Mutating a nanobody against the ferric uptake regulation protein

The surface this nanobody covers joins the target's N-terminal loop and first helix to loops from further along the chain, mixing charged side chains with nonpolar patches. The target is the ferric uptake regulation protein from Pseudomonadota, a bacterial regulator of iron-responsive genes.

Target sequence: MYDGDYALRQEDLVRLLESRGVTPTEQRLEVGKVVLRQPQHLSADEILAEVNREQARVSKATVYNTLKLFVERGLVREINVDPTRMIYDSTTRPHHHFYNSDSGRLYDIEPGAVEISAMPRLPDGTVEDGVEVIIRIRNRP

Starting nanobody (VHH): QLQLVESGGGLVQAGGSMRLSCAASRNIEFIIMGWHRQAPGKQRELVAKILFSSTHYADSVKGRFTISRDNTKNTVYLQMNSLKVEDTAVYYCAALEIFDWRKYWGQGTQVTVSS

A model of the two together, with the target as the first chain:
Amino acid sequence: MYDGDYALRQEDLVRLLESRGVTPTEQRLEVGKVVLRQPQHLSADEILAEVNREQARVSKATVYNTLKLFVERGLVREINVDPTRMIYDSTTRPHHHFYNSDSGRLYDIEPGAVEISAMPRLPDGTVEDGVEVIIRIRNRP
Amino acid sequence: QLQLVESGGGLVQAGGSMRLSCAASRNIEFIIMGWHRQAPGKQRELVAKILFSSTHYADSVKGRFTISRDNTKNTVYLQMNSLKVEDTAVYYCAALEIFDWRKYWGQGTQVTVSS
Repeated sequence: MYDGDYALRQEDLVRLLESRGVTPTEQRLEVGKVVLRQPQHLSADEILAEVNREQARVSKATVYNTLKLFVERGLVREINVDPTRMIYDSTTRPHHHFYNSDSGRLYDIEPGAVEISAMPRLPDGTVEDGVEVIIRIRNRP
Repeated sequence: QLQLVESGGGLVQAGGSMRLSCAASRNIEFIIMGWHRQAPGKQRELVAKILFSSTHYADSVKGRFTISRDNTKNTVYLQMNSLKVEDTAVYYCAALEIFDWRKYWGQGTQVTVSS
């Protein structure tokens, strides 16, 4: 559970966005308040619904464009587990997930619980830019 | 991985001053840094926290304690003035890295305020 003692304040969110080259428009702040509130995995539609829960504040197009910008500037990560919907992760350090295809939920895998014993040789002229493991699970019948 | 090492604690007379330091093992610019304390028989409580220039203080220490940071030294400070016997506690440095969302704790430093 998220510890409220360390919750981000709005003035901190403004400075966080600015430090990553994101102009903190009112609409971008509304998206940031939802997605950067705590460690979580949310789809764009879940973010859209939460931003507009009390009143229509942000268009669907603005939410999607804002999330694209946040990914580009390292504020969130995209997790590609379902070709029909993108999941956004407020934890941007490299890590691994379980994906439950029955529930559509992602779960963080504990650090160190996945060990990759051998890495292949990289294609010439490239460097490693990260490793993501997705363990796909389903409920027992 | 983030290591936190507190220093500066010890014995001080009531009404006195003391400065605690917390050295972090890497850059703290985007880390919410804080001081907590735990008195004998009591629960650990937040004393102060800082992110960028934004600070927050427990009511019991407002006006007497000041949290500050020096990003070039990866260090956070707690300046404690007008110390009271009830400020006696083990003081812990804590950190929450914004994009890691994992809390880190130092080992603690004892502050004892005598009358």

Residues are numbered sequentially along each chain, without an antibody numbering scheme. Every structure and every effect on binding described here comes from computation, with no experiment behind it. Each mutant is made from the parent, the best design so far, and is compared with it. All mutations are in the binder, and target residues are identified as such.

1. Here L96F/I98V raises predicted binding. In CDR3, the larger F96 keeps leucine's contact with target Y6 and also reaches target Y2, while V98 meets target L8 where isoleucine met L16. An aromatic ring plausibly suits the neighboring tyrosines, though either mutation could supply the gain. This mutant becomes the parent.

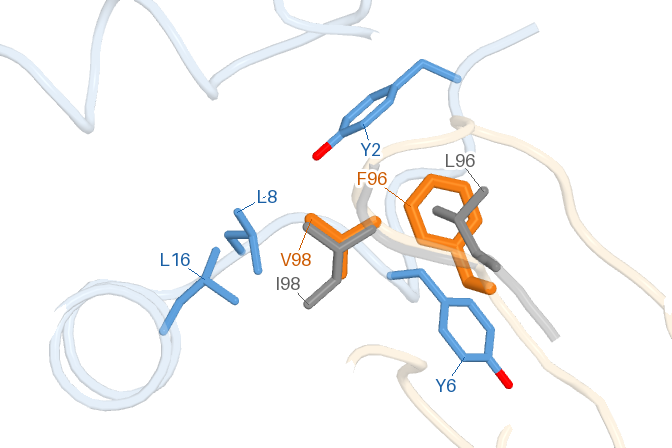
L96F/I98V beside target Y2, Y6, L8 and L16, with old side chains in gray, new ones in orange and target residues in blue. Here and below, any dashes link polar atoms that lie close in one sampled model; the text goes by what most predictions agree on, which may be fewer bonds.

2. Where F30N/L51M is made, modelled affinity is preserved. In CDR1, F30 rests on target S19, whereas N30 only grazes S19 and R20. In CDR2, M51 keeps the contact with target D12 and adds L8. A small loss and a small gain may cancel. The parent stays.

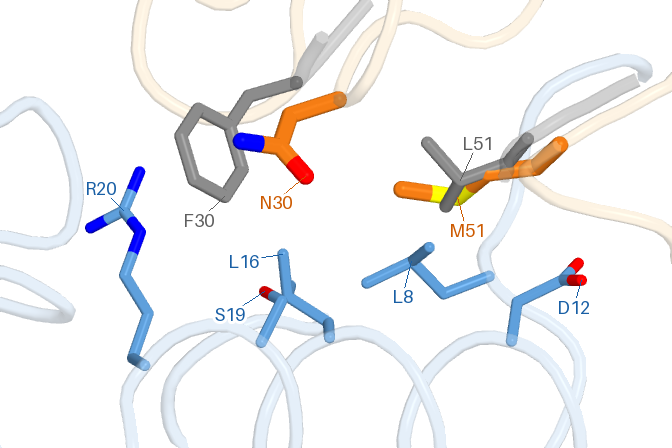
F30N/L51M with target L8, D12, L16, S19 and R20.

3. For the binder carrying W101F/K103E, predicted association is disfavored relative to the parent. The smaller ring at CDR3 position 101 loses target L36, R37 and T91, and lacks the NH that hydrogen-bonds to the target's S90 backbone. Reversing the charge at 103 removes a salt bridge to target D3. Either loss could matter, and neither mutation is kept.

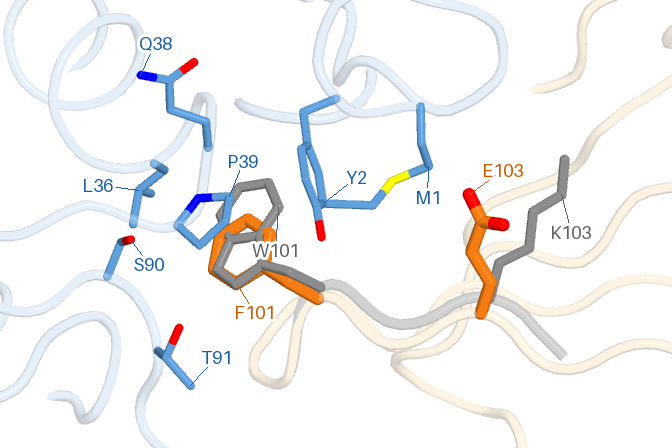
W101F/K103E with target M1, Y2, L36, Q38, P39, S90 and T91.

4. L51R/W101H sharply lowers predicted binding. The mutant cannot be placed reliably on the target, so its contacts offer no explanation. In the parent, L51 lies against target D12 and W101 spreads across the target's L36 to P39 stretch, which histidine may be too small to cover. The parent is retained.

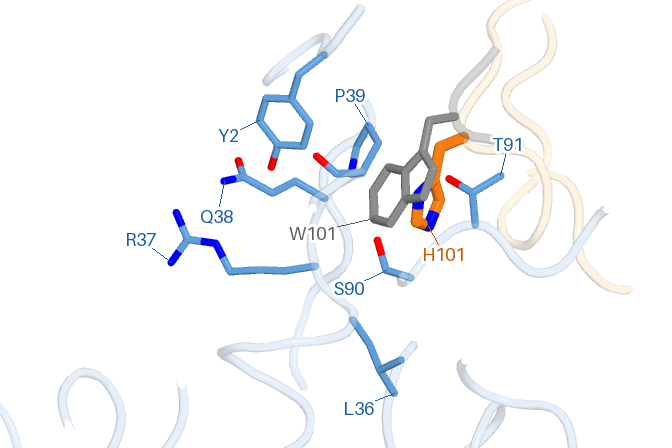
W101H with target Y2, L36 to P39, S90 and T91.

5. With F52V/D100L/W101F, computed affinity falls steeply. In CDR2, V52 still touches target R15 but no longer reaches L16 or S19. L100 stays against target R93 without aspartate's salt bridge, and F101 again lacks the hydrogen bond to target S90. Losses at separate sites probably add up, and the mutant is dropped.

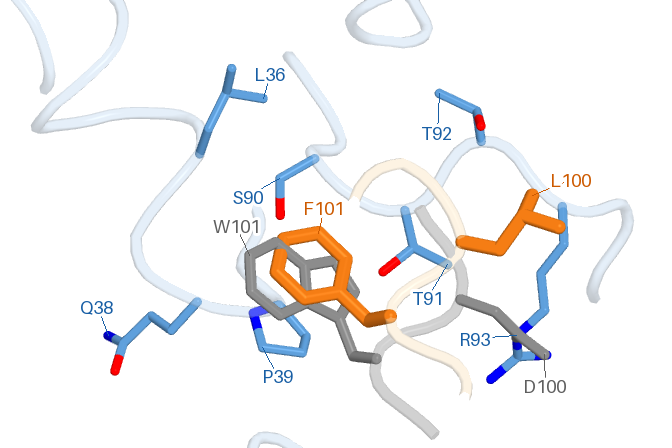
D100L/W101F with target L36, Q38, P39 and S90 to R93.

6. For the binder carrying F30Y/D100Y, modelled association is favored over the parent. Y30 extends phenylalanine's contact to target L16 and R20, and hydrogen-bonds to R20 and the S19 backbone. Y100 leans on target R93 but gives up the salt bridge. A ring bearing a hydroxyl seems suited to the polar end of the target helix, although its share is not isolated. Both mutations carry forward.

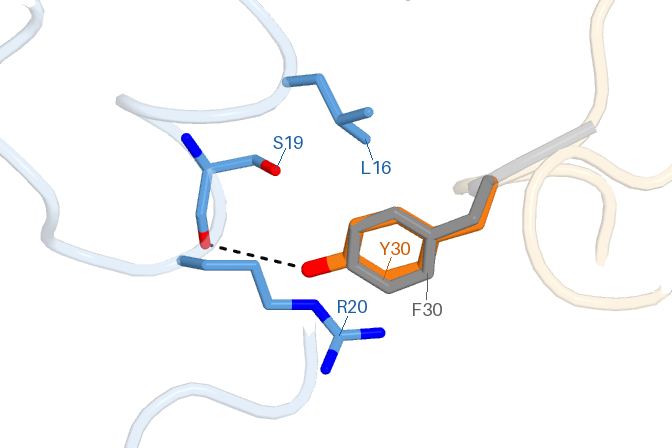
F30Y with target L16, S19 and R20.

7. Here I32M/G34I keeps predicted binding steady. Within CDR1, M32 loosens isoleucine's hold on target Y6, while I34 gains a contact there that glycine scarcely made. The binder's framework H36 loses Y6 and hydrogen-bonds to target D5 instead. This looks like an even exchange, and the parent is unchanged.

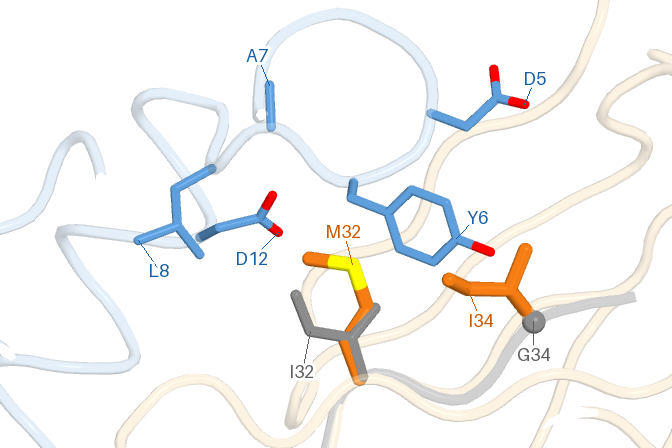
I32M/G34I with target D5, Y6, A7, L8 and D12.

8. Where S53T/F96Y/Y100D is made, predicted affinity drops a long way. In CDR2, T53 keeps serine's hydrogen bond to target R15, and in CDR3, D100 regains the salt bridge to target R93. Y96 stays on target Y6 but trades Y2 for D3. Its hydroxyl may be awkward to accommodate, but the contacts do not clearly explain so large a drop. Nothing is kept.

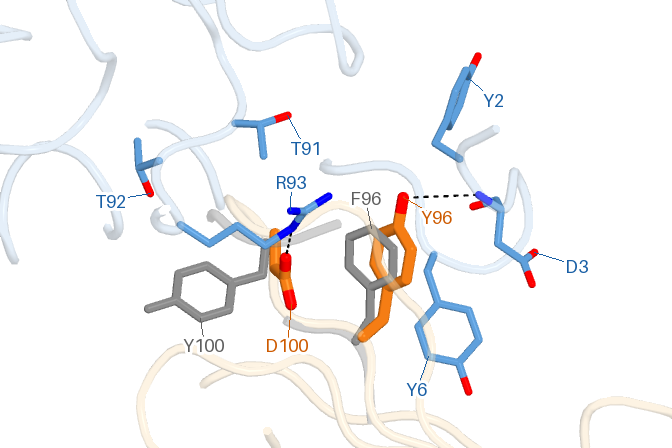
F96Y/Y100D with target Y2, D3, Y6 and T91 to R93.

9. With F52L/H56Y/Y100D, computed association is more favorable than the parent's. L52 covers target R15, L16 and S19 as phenylalanine did, and Y56, also in CDR2, replaces histidine against target R9. The clearest chemical change is that D100 again pairs its negative charge with target R93, which may help, though the credit cannot be divided. This is the new parent.

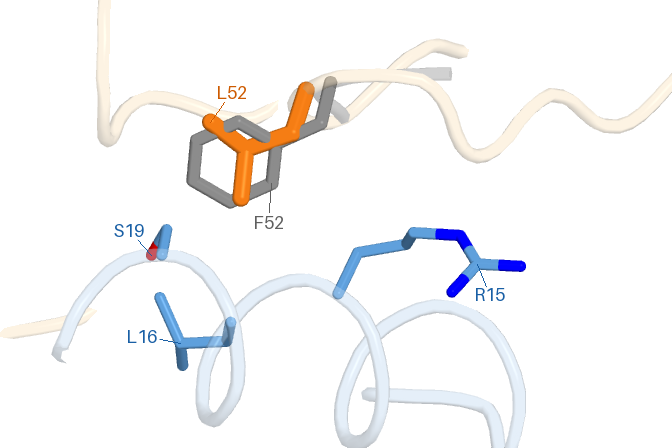
F52L with target R15, L16 and S19.

10. S54R/K103E greatly lowers predicted binding. In CDR2, S54 hydrogen-bonds to target R9 and D12. Arginine forms salt bridges with target E11 and D12, but brings its positive charge close to R9, and the binder's T55 loses its backbone hydrogen bond to that residue. E103 also forfeits the salt bridge to target D3. These costs apparently outweigh the new pairings, so the parent stands.

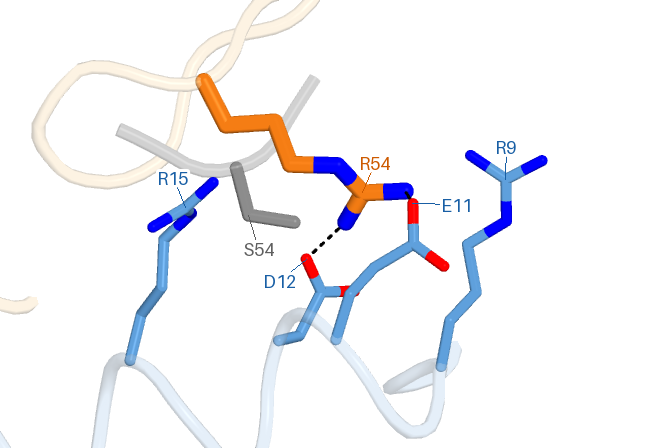
S54R with target R9, E11, D12 and R15.

11. Where F96L/W101H is made, modelled affinity falls sharply. L96 leaves target Y6 for Y2. H101 hydrogen-bonds to target T91 but loses L36, R37, Q38 and the bond to the S90 backbone. The whole binder shifts, and its H36 no longer bonds to target Y6, suggesting that one or both large rings help seat it. The mutant is set aside.

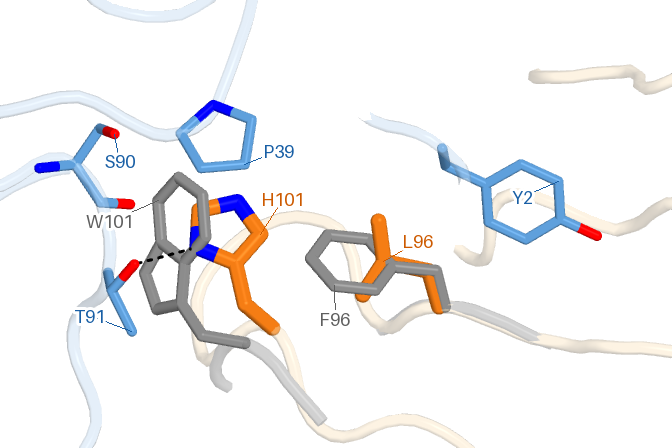
F96L/W101H with target Y2, P39, S90 and T91, the old binder laid onto the new pose.

12. For the binder carrying G34V/D100Y, predicted association is disfavored relative to the parent. V34 gains contact with target Y6 as the binder's I32 loses it. Y100 touches target T92 and R93 but cannot form the salt bridge. D100Y was also part of mutant 6, a reminder that a mutation in an improved design need not be helpful itself. Neither change is kept.

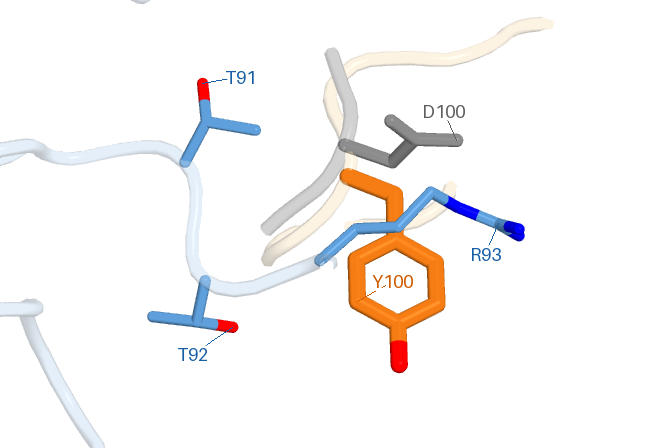
D100Y with target T91, T92 and R93.

13. Here S54R/F96L/W101F strongly reduces predicted binding. No dependable structure of the complex emerges, so the new contacts are unknown. The mutations replace side chains that engage target R9, Y6 and S90, respectively, and disturbing such widely spread sites together may be too much. The parent remains.

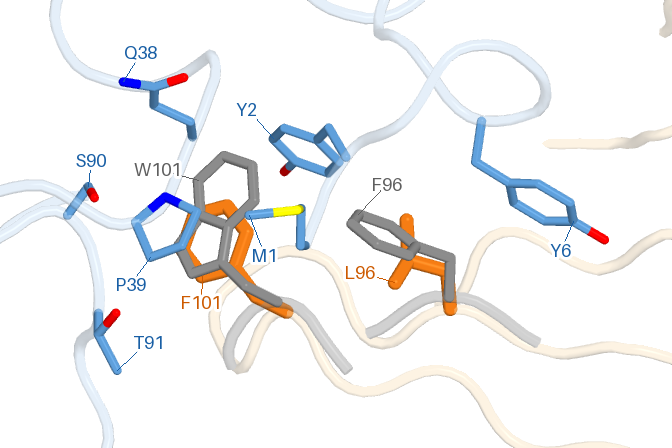
F96L/W101F with target M1, Y2, Y6, Q38, P39, S90 and T91.

14. With Y30W/W101V, computed affinity plunges. The binder's placement is again too uncertain for reading contacts. Valine has neither the broad face nor the ring NH that W101 presents around target P39 and S90, while tryptophan adds bulk where Y30 meets target L16, S19 and R20. Either could contribute, and both are discarded.

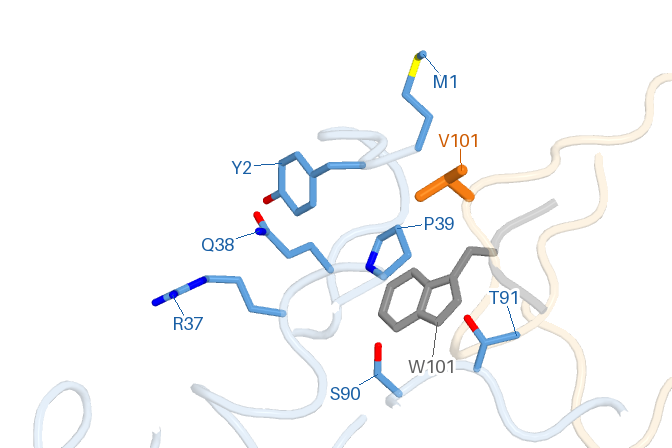
W101V with target M1, Y2, R37 to P39, S90 and T91, the mutant laid onto the parent's pose.

15. For the binder carrying F96L/D100H, modelled association is far less favorable than the parent's. L96 still touches target Y6, but without an aromatic face. H100 stays beside target R93 and bonds to it through the binder's backbone, yet the salt bridge is gone. Keeping the same neighbors seems insufficient when the chemistry changes. The parent is kept.

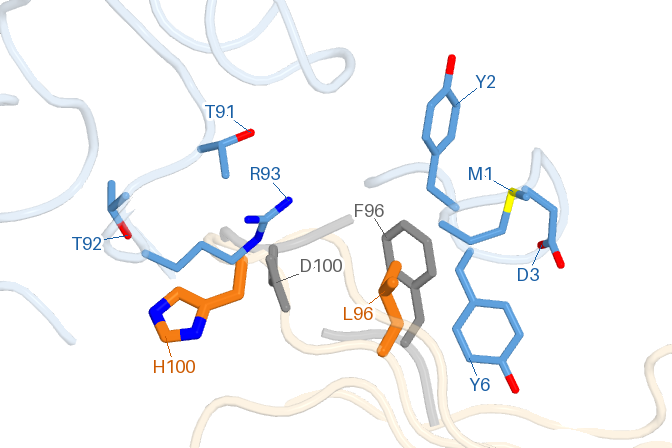
F96L/D100H with target M1, Y2, D3, Y6 and T91 to R93.

16. A94F/F99L lowers predicted binding. In CDR3, F94 presses against target Y6, which alanine hardly reached, but the binder's I32 loses its contact there. L99 preserves the backbone pairing with target T92 and the contact with L75, while losing L16 and R20. Leucine may be too short to span helix and loop. Neither mutation carries forward.

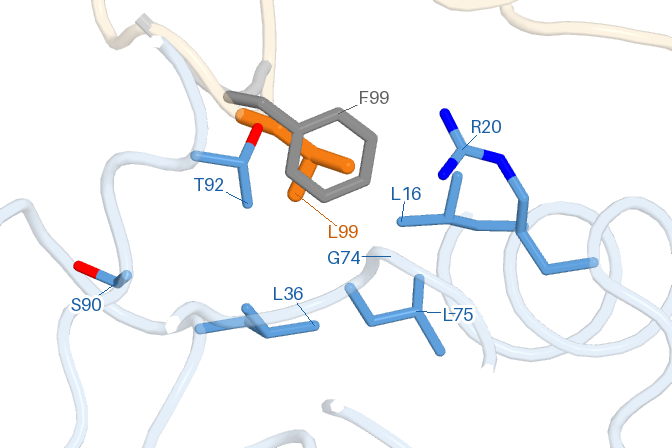
F99L with target L16, R20, L36, G74, L75, S90 and T92.

17. Where L51Y/F99I/D100A is made, expected affinity declines steeply. Y51 meets target D12 as leucine did. I99 keeps target L16, L75 and T92 but misses R20, and A100 exchanges the salt bridge to target R93 for a backbone hydrogen bond. The binder's Y30 and L52 also lose helix contacts, so the loosening may spread beyond CDR3. The parent stays.

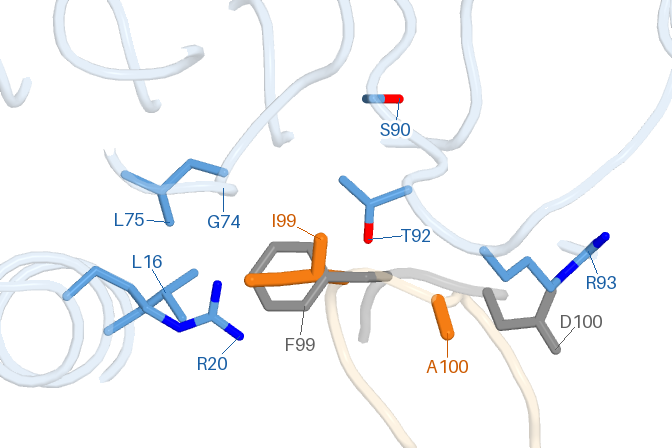
F99I/D100A with target L16, R20, G74, L75, S90, T92 and R93.

18. For the binder carrying S53T/F96Y, predicted association is strongly disfavored relative to the parent. The binder shifts: T53 bonds to target R9 and D12 instead of R15, and Y96 leaves target Y6 and only brushes Y2. As in mutant 8, an added methyl and hydroxyl appear poorly tolerated together, though which matters is unresolved. The mutant is not kept.

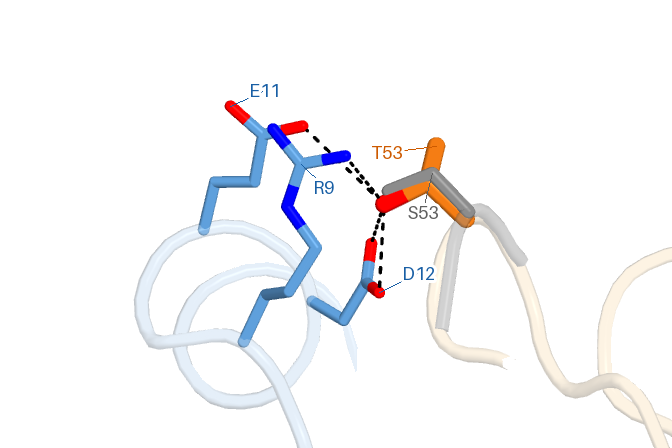
S53T with target R9, E11 and D12, the old binder laid onto the new pose.

The best design overall is mutant 9, which differs from the start by F30Y/F52L/H56Y/L96F/I98V. Its predicted binding is far better than the starting nanobody's, and its interface is modelled with confidence.

Final sequence: QLQLVESGGGLVQAGGSMRLSCAASRNIEYIIMGWHRQAPGKQRELVAKILLSSTYYADSVKGRFTISRDNTKNTVYLQMNSLKVEDTAVYYCAAFEVFDWRKYWGQGTQVTVSS

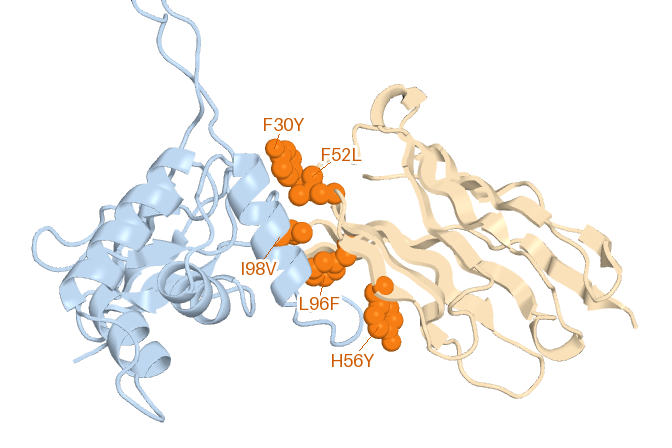
The whole final complex, with the target in pale blue, the binder in pale orange and side chains that differ from the start as orange spheres.

Because every mutant combines mutations, what this target wants at any single position is an inference. The predictions favor a CDR3 built on large aromatic side chains: F96 against target Y6, F99 spanning target L16, R20, L75 and T92, and W101 covering target L36 to P39 while bonding to the S90 backbone. They also favor complementary charges alongside, with D100 facing target R93 and K103 facing target D3, although tyrosine at 100 appears in one improved design.

Along the target's first helix and the loop before it, the favored binder has tyrosines at 30 and 56, leucine at 52, and small hydrogen-bonding serines at 53 and 54. Its H36 and K49 add hydrogen bonds to target Y6 and the D5 backbone. Extra bulk at binder positions 34 or 94 brings no predicted gain in the combinations tried. The predictions argue against shrinking F99 or W101, replacing F96 with leucine, pairing S53T with F96Y, reversing the charge of K103, or placing arginine at 54 beside target R9.